The target is a bacterial sulfurtransferase with the sequence: MAKTFMQMVQEAKAAVPGVRPVDAQRLFQENPDALLLEVRDAENIPADQKAPNMVNISLGSLPIRADLEVPEERRDIRLADRSRQVITTCGVGNLAAMGARLLKEMGFTNGSYMDGGMQGWKDAGLPTE

The starting design is a 64-residue minibinder: QRLDPKEIFRKLQRLMQQPPATPEIRAEIEAVIQQAKEQGNPDVKFYERSYKQYLREAEERAKQ

Backbone model:
């Protein structure tokens, strides 16, 4: 009866749109205000999977830092506008889908996850640091 | 040049998402926050706290 990690991922992917890495890059070029949000813990991000425009906020911190009801010192200015286009990412897109669903539940209106994650970004030859 | 409150928010949001925190970026953030103070912007304390968090994250990233 307990829900597994992959069941949670499947539910998240059904609730929010996925975007392939090449399409995400086009979206960032068209909307410079869009946020590329990496949700892995920083120590789990390979050096060759870091993009120049990537912001890292771990999934464990995301609910508090994205909230507009917690005290201001706990909030993150990068997540203070619920209408901002946010594309979540991780290694292959599984945690990212969970992050995008979390943001949708919190009232974000323009969120998606990168299907294929930063591995797909790198494999497509897109800019890395 | 006087930015309205929405422009201040968006400019600070852009500036604070790009480590490393170079002296040039820090000076620009501080100037925009100072302009917000002079205009009586109600969010100045939020911007100051966000800046401290940005500097801390930039410092922690430099250690990695």
């Amino acid at each position: 009866m307990a829900k597994t990690f992959m069941q949670m991922v499947q539910e998240a992917k059904a609730a929010v749109p996925g975007v392939r890495p090449v399409d995400a890059q086009r979206l960032f070029q068209e909307n410079p205000d869009a946020l590329l949000l990496e949700v892995r813990d920083a120590e789990n991000i390979p050096a060759d999977q870091k993009a120049p425009n990537m912001v890292n906020i771990s999934l464990g911190s995301l609910p508090i830092r994205a909230d507009l009801e917690v005290p201001e010192e706990r909030r993150d200015i990068r997540l203070a506008d619920r209408s901002r286009q946010v594309i979540t990412t991780c290694g292959v897109g599984n945690l990212a889908a969970m992050g995008a669903r979390l943001l949708k539940e919190m009232g974000f209106t323009n969120g998606s996850y990168m299907d294929g994650g930063m591995q797909g970004w790198k494999d497509a030859g897109l800019p890395t640091e | 040049q006087r930015l309205d409150p929405k422009e201040i928010f968006r400019k600070l949001q852009r500036l604070m998402q790009q480590p490393p925190a170079t002296p040039e970026i820090r000076a620009e953030i501080e100037a925009v926050i100072q302009q917000a103070k002079e205009q009586g912007n109600p969010d100045v304390k939020f911007y100051e706290r966000s800046y401290k968090q940005y500097l801390r994250e930039a410092e922690e990233r430099a250690k990695q």

All structures here, and all verdicts on whether a substitution helps binding, are computed rather than measured.

## Gln13 to glutamate

The starting design has no reliably modelled position on the target, so the contacts of its Gln13, in helix 1, are unknown. What does glutamate in place of Gln13 do?

Predicted affinity is lower. The mutant cannot be placed reliably either, so no contact explains the cost of the negative charge. The starting design remains the running best.

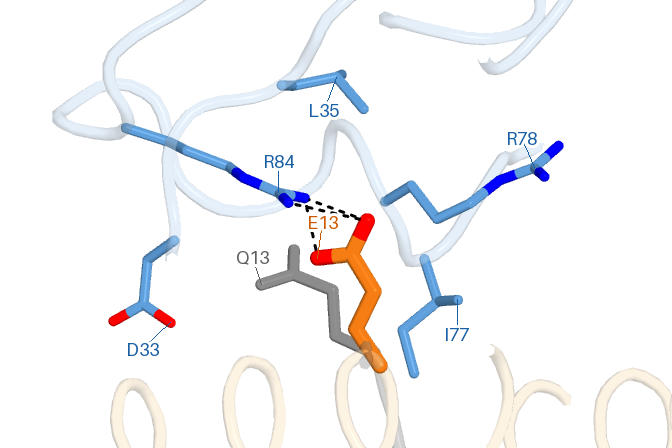
Glutamate (orange) in place of binder Gln13 (gray), with target Asp33, Leu35, Ile77, Arg78 and Arg84 (blue). Each close-up shows one of several predicted models, with close polar atoms joined by dashes; a bond that most other predictions lack is treated as absent in the text.

## Met16 to glutamate

The binder's Met16 also lies in helix 1, its partners equally uncertain. How does glutamate in place of Met16 fare?

This mutant is inferior by the score and is set aside. A nonpolar side chain has become charged, but without a trustworthy complex the cause stays open.

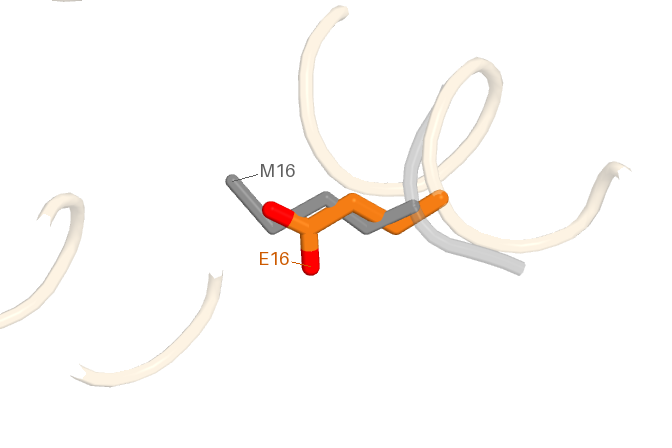
Glutamate in place of binder Met16, with the old binder laid onto the new pose and no target residue near enough to draw.

## Phe9 to leucine

Phe9 is an aromatic residue of the same binder helix, again without known contacts. What follows from leucine in place of Phe9?

Predicted affinity is higher, and the mutant becomes the running best. The complex is now modelled with confidence, with Leu9 resting against target Ile77, Ala80 and Asp81. A slimmer side chain probably fits there more easily than a rigid ring.

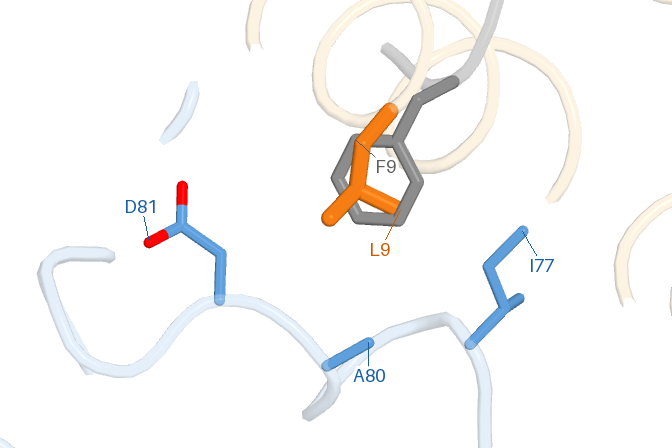
Leucine in place of binder Phe9, with target Ile77, Ala80 and Asp81.

## Arg14 to proline

In helix 1 of the running best, Arg14 lies against target Asp33 and forms a salt bridge with it. What happens with proline in place of Arg14?

The mutant has lower predicted affinity and is dropped. Its placement on the target is uncertain. Proline cannot form the salt bridge and tends to disrupt helices, and either could account for the loss.

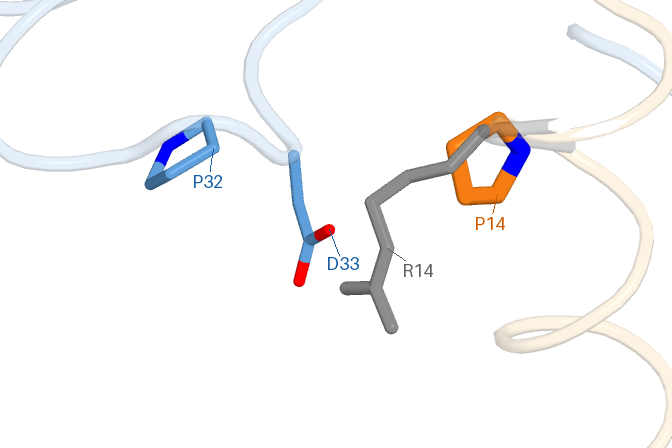
Proline in place of binder Arg14, with target Pro32 and Asp33.

## Arg14 to glutamate

What if the binder has glutamate in place of Arg14, the partner of target Asp33?

Predicted affinity is far lower, so arginine stays. No dependable complex emerges. Reversing the charge plausibly turns attraction to Asp33 into repulsion, which would cost more than simply removing the charge, as proline does.

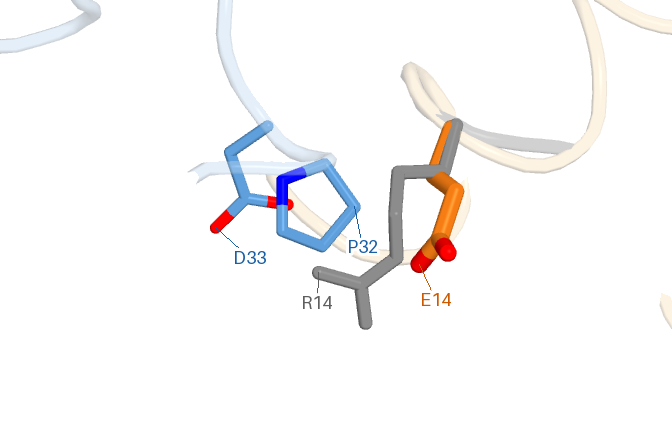
Glutamate in place of binder Arg14, laid onto the earlier design's pose, with target Pro32 and Asp33.

## Arg49 to asparagine

On binder helix 3, Arg49 leans against target Glu73. Does asparagine in place of Arg49 make a difference?

Predicted affinity is about the same, and the running best stands. Asn49 only grazes target Glu72 and Glu73, while binder Gln13 loses contact with target Arg84. Arginine's charge seems to bring little net benefit here, despite its acidic neighbours.

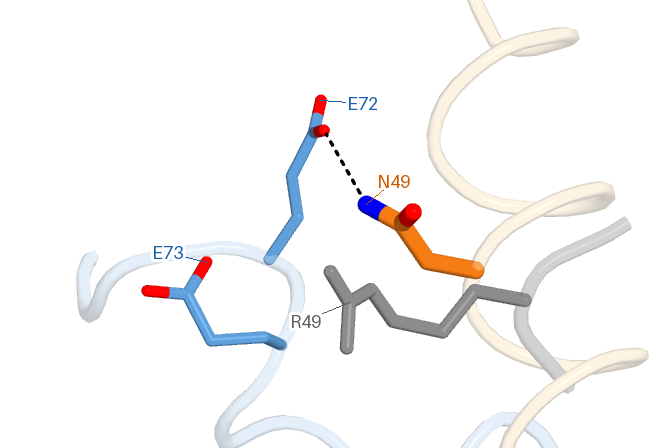
Asparagine in place of binder Arg49, with target Glu72 and Glu73.

## Gln13 to alanine

The binder's Gln13 now contacts target Ile77, Arg78 and Arg84 and hydrogen-bonds to the Ile77 backbone. How does alanine in place of Gln13 compare?

It is superior by the score and is carried forward. Ala13 merely brushes those three residues, but binder Arg10 gains a hydrogen bond to target Ser83, and binder Gln17 meets target Arg78. A small, helix-favoring side chain may let its neighbours settle more comfortably.

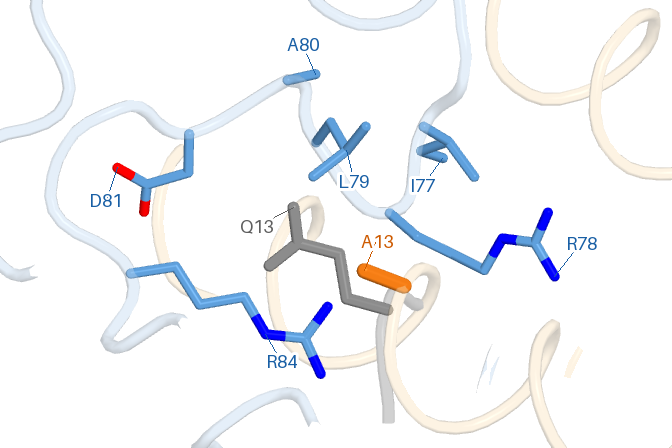
Alanine in place of binder Gln13, with target residues including Ile77, Arg78 and Arg84.

## Phe46 to tyrosine

Phe46, in binder helix 3, nestles among target Glu72, Arg75, Ile77 and Ala80. What comes of adding a hydroxyl, with tyrosine in place of Phe46?

Predicted affinity is lower, and phenylalanine is retained. Tyr46 hydrogen-bonds to the target's Ile77 backbone but gives up Arg75 and Ala80. Binder Glu57 and Arg61 gain polar contacts, while Leu9, Met16 and Gln17 each lose packing. Making room for the hydroxyl may shift the binder.

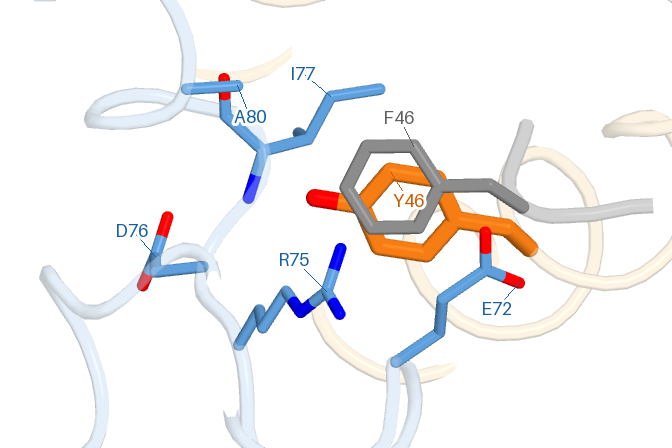
Tyrosine in place of binder Phe46, with target Glu72, Arg75, Ile77 and Ala80.

## Arg49 to leucine

In the running best, Arg49 touches target Glu73 and now forms a salt bridge with target Glu72. What is the effect of leucine in place of Arg49?

With higher predicted affinity, this mutant takes over as the running best. Leu49 lies against both glutamates, and binder Gln18 gains contact with target Asn53. Leucine probably covers the glutamates' carbon stems, something the polar asparagine does poorly.

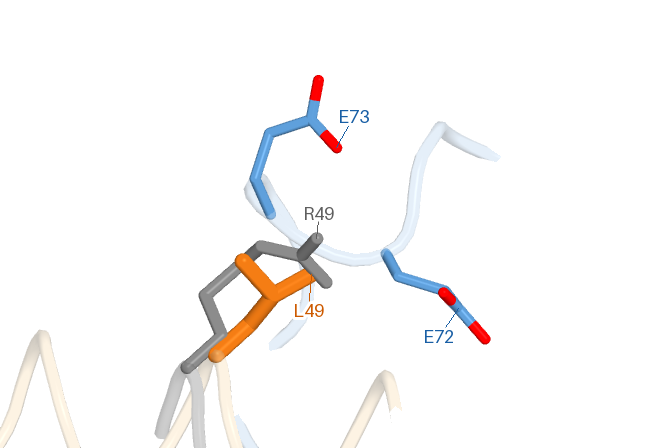
Leucine in place of binder Arg49, with target Glu72 and Glu73.

## Met16 to glutamate, revisited

The binder's Met16 now has a defined partner, target Ile77. How does glutamate in place of Met16 do in this setting?

It is far inferior by the score and is discarded. The binder can no longer be positioned with confidence. The likely problem is putting a charge that prefers water where methionine covered a hydrophobic side chain.

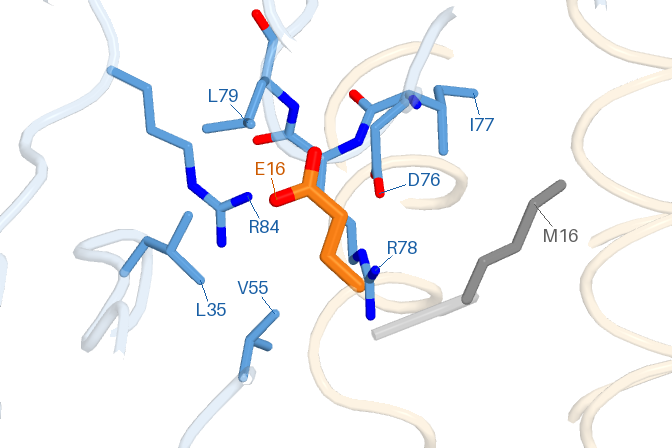
Glutamate in place of binder Met16, laid onto the earlier design's pose, with target residues including Asp76, Ile77 and Arg78.

## Phe46 to isoleucine

The ring of binder Phe46 still reaches target Glu72, Arg75, Ile77 and Ala80. What about another hydrophobic residue, isoleucine in place of Phe46?

Predicted affinity is far lower, leaving the running best unchanged. Ile46 keeps only Glu72, and contacts around binder helix 1 rearrange. Hydrophobicity alone appears insufficient, since the short, branched side chain does not span the site.

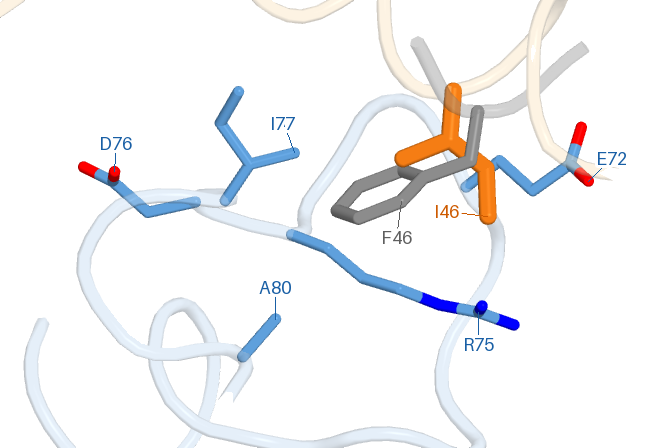
Isoleucine in place of binder Phe46, with target Glu72, Arg75, Ile77 and Ala80.

## Phe46 to tyrosine, revisited

With Leu49 now in the binder and Phe46 touching the same four target residues, how does tyrosine in place of Phe46 rank?

Again it is inferior by the score and is not kept. Tyr46 bonds to the target's Ile77 backbone and this time retains Arg75, yet still misses Ala80. Binder Gln17 and Gln18 lose hydrogen bonds, suggesting once more that the hydroxyl disturbs the wider fit.

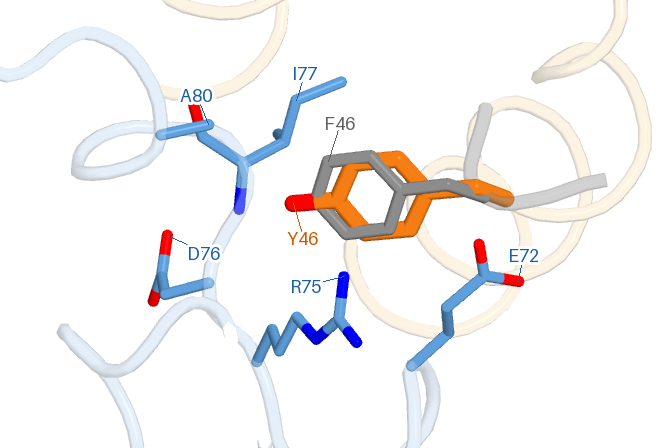
Tyrosine in place of binder Phe46, with target Glu72, Arg75, Asp76, Ile77 and Ala80.

## Tyr47 to leucine

Next along helix 3, binder Tyr47 rests on target Ile77. Does leucine in place of Tyr47 matter?

The two are about level by the score, and tyrosine stays. Leu47 scarcely reaches Ile77, and other contacts come and go, including a new salt bridge from binder Lys6 to target Asp81. Either the ring contributes little or the gains offset its loss.

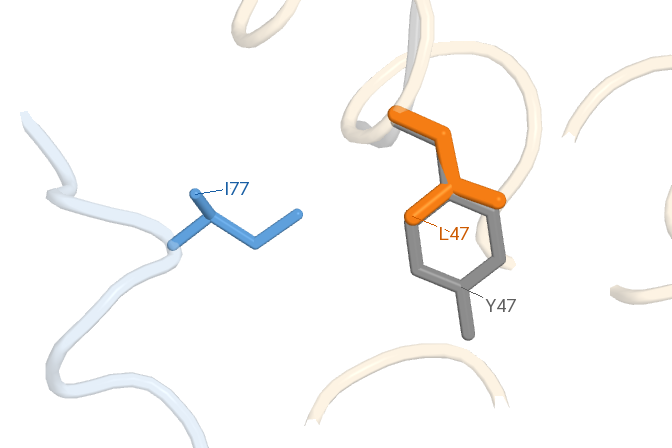
Leucine in place of binder Tyr47, with target Ile77.

## Leu9 to lysine

The binder's Leu9 sits against target Ile77, Ala80 and Asp81. What does lysine in place of Leu9 bring?

Predicted affinity is essentially unchanged, so leucine remains. Lys9 keeps Ala80 and Asp81, while binder Ala13 picks up Ile77. Lysine's flexible carbon chain may stand in for leucine, consistent with a site that prefers either to phenylalanine.

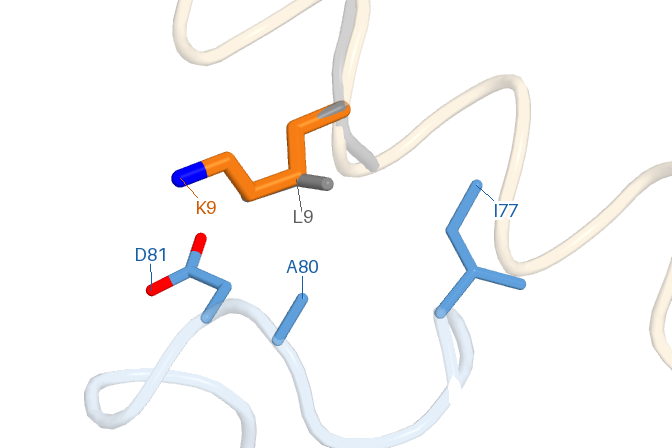
Lysine in place of binder Leu9, with target Ile77, Ala80 and Asp81.

## Gln17 to threonine

Late in helix 1, binder Gln17 contacts target Val55 and Arg78. It hydrogen-bonds to target Arg84, to the Asn53 backbone and, through its own backbone, to Arg78. Where does threonine in place of Gln17 lead?

Predicted affinity is higher, making this the running best. Thr17 keeps only the bond to Arg84, and binder Gln18 loses contacts too. Binder Glu57 gains a salt bridge with target Arg78, though it also nears the like-charged Asp76. The smaller residue may free Arg78 for that pairing, but the contacts do not clearly explain the gain.

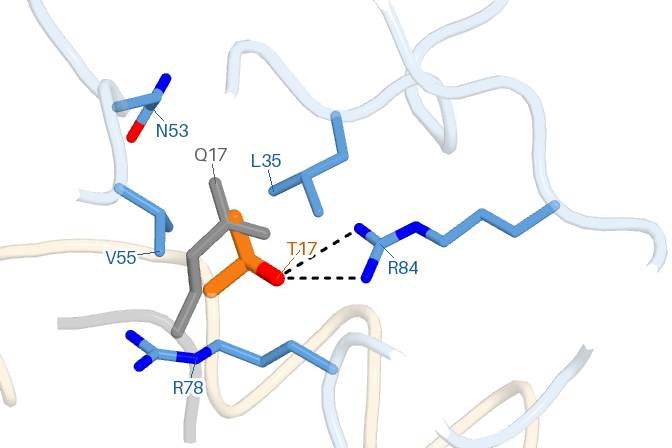
Threonine in place of binder Gln17, with target Asn53, Val55, Arg78 and Arg84.

## Thr17 to tryptophan

The binder's Thr17 makes just that hydrogen bond to target Arg84. How does a much larger residue, tryptophan in place of Thr17, perform?

The mutant is far inferior by the score, and threonine is kept. Trp17 spreads over target Pro32 through Leu35 and hydrogen-bonds with Asn53 and Arg78. However, binder Glu57 and Arg61 lose salt bridges to target Arg65 and Glu129, respectively. The bulk may lever helix 3 out of position.

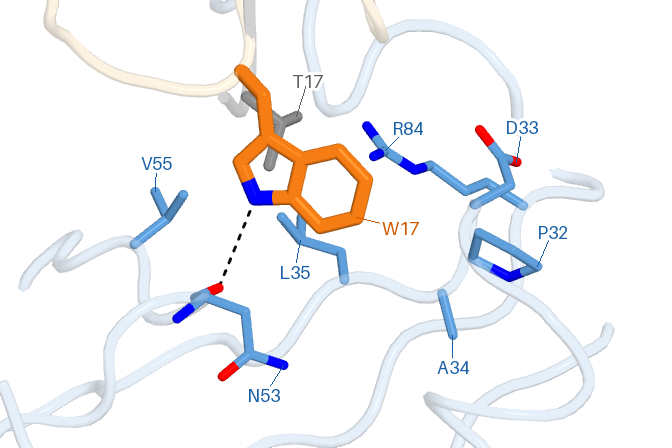
Tryptophan in place of binder Thr17, with target residues including Pro32 through Leu35, Asn53 and Arg84.

## Lys6 to histidine

Early in helix 1, binder Lys6 has only glancing contact with target Asp81 and Ser83. What changes with histidine in place of Lys6?

Predicted affinity holds about steady, and the substitution is not adopted. His6 touches and hydrogen-bonds to Asp81, but binder Arg10 loses its salt bridge to that same residue. One interaction seems to replace the other.

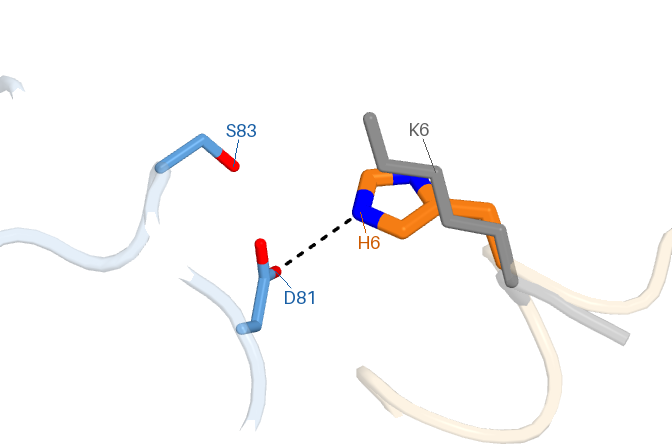
Histidine in place of binder Lys6, with target Asp81 and Ser83.

## Pro19 to phenylalanine

In the loop after helix 1, binder Pro19 lies against target Asn53. What results from phenylalanine in place of Pro19?

This mutant is superior by the score and becomes the running best. The Phe19 backbone hydrogen-bonds to Asn53, and binder Arg61 bonds to the backbone of target Met54. Binder Glu57 loses its bridge to target Arg65 but also moves clear of Asp76. Since proline restricts the backbone and lacks an amide hydrogen, removing it may matter more than adding the ring.

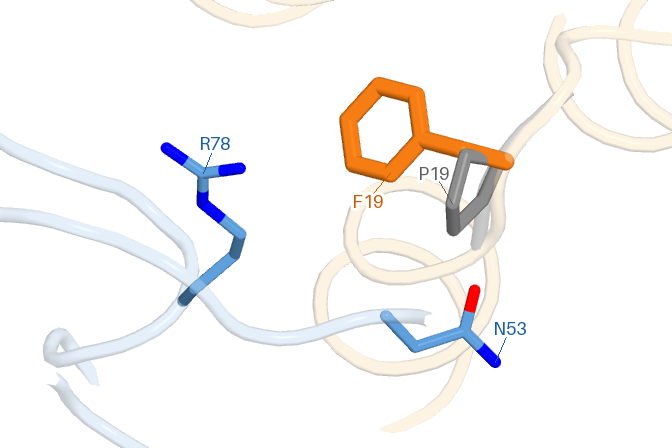
Phenylalanine in place of binder Pro19, with target Asn53 and Arg78.

## Phe46 to glutamate

The target residues around binder Phe46 include the charged Glu72 and Arg75 as well as Ile77 and Ala80. How does glutamate in place of Phe46 suit them?

Predicted affinity is lower, so the running best holds. Glu46 forms a salt bridge with Arg75 and touches Glu72 and Ile77, but loses Ala80. The bridge may partly compensate for the missing ring, which could explain why the penalty is milder than with isoleucine.

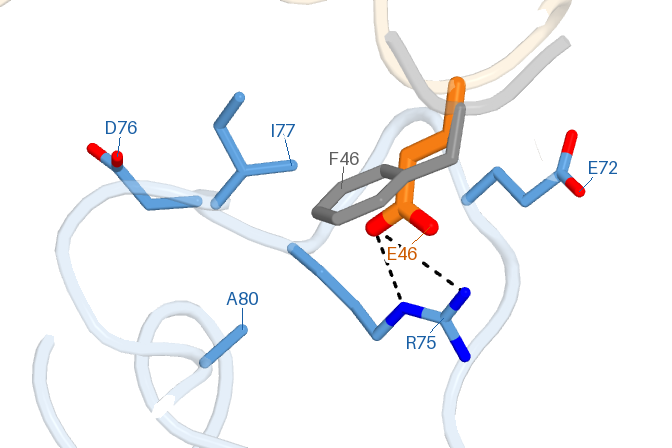
Glutamate in place of binder Phe46, with target Glu72, Arg75, Ile77 and Ala80.

## What the predictions favor

The best design overall carries Leu9, Ala13, Thr17, Phe19 and Leu49. Its interface is confidently modelled, and its predicted affinity is far higher than the starting design's.

Its sequence is: QRLDPKEILRKLARLMTQFPATPEIRAEIEAVIQQAKEQGNPDVKFYELSYKQYLREAEERAKQ

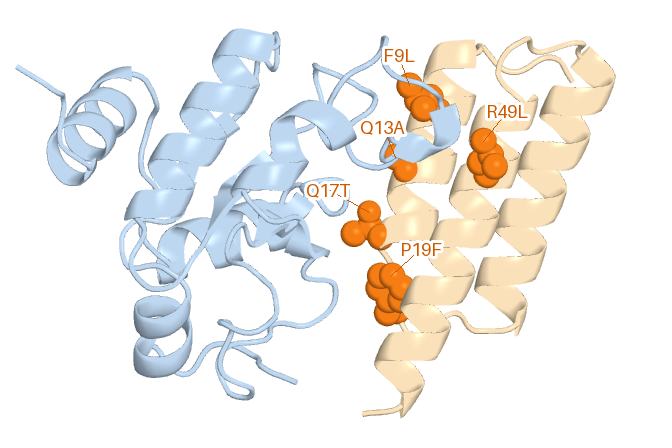
The whole final complex, with the target pale blue, the binder pale orange and the side chains that differ from the start as orange spheres.

The predictions favor a binder that surrounds target Ile77, here with Leu9, Leu12 and Met16 from helix 1 and Phe46, Tyr47 and Ser50 from helix 3. Binder position 46 does best with phenylalanine, the only residue tried there that reaches target Ala80, and position 16 prefers nonpolar methionine to glutamate. Position 9 accepts leucine or lysine, and position 47 tyrosine or leucine.

Around this core, they favor arginine at binder position 14 to pair with target Asp33, and leucine at 49 against target Glu72 and Glu73. Small side chains suit positions 13 and 17, and position 19 appears to benefit from a backbone free to bond with target Asn53. Binder Arg10 and Glu57 add salt bridges to target Asp81 and Arg78, though neither is varied directly.

The predictions disfavor glutamate at binder positions 13, 14, 16 and 46, proline at 14, phenylalanine at 9, tryptophan at 17, and tyrosine or isoleucine at 46. Extra contacts at a single position are a poor guide to predicted affinity, which seems to depend more on how well both helices sit on the target together.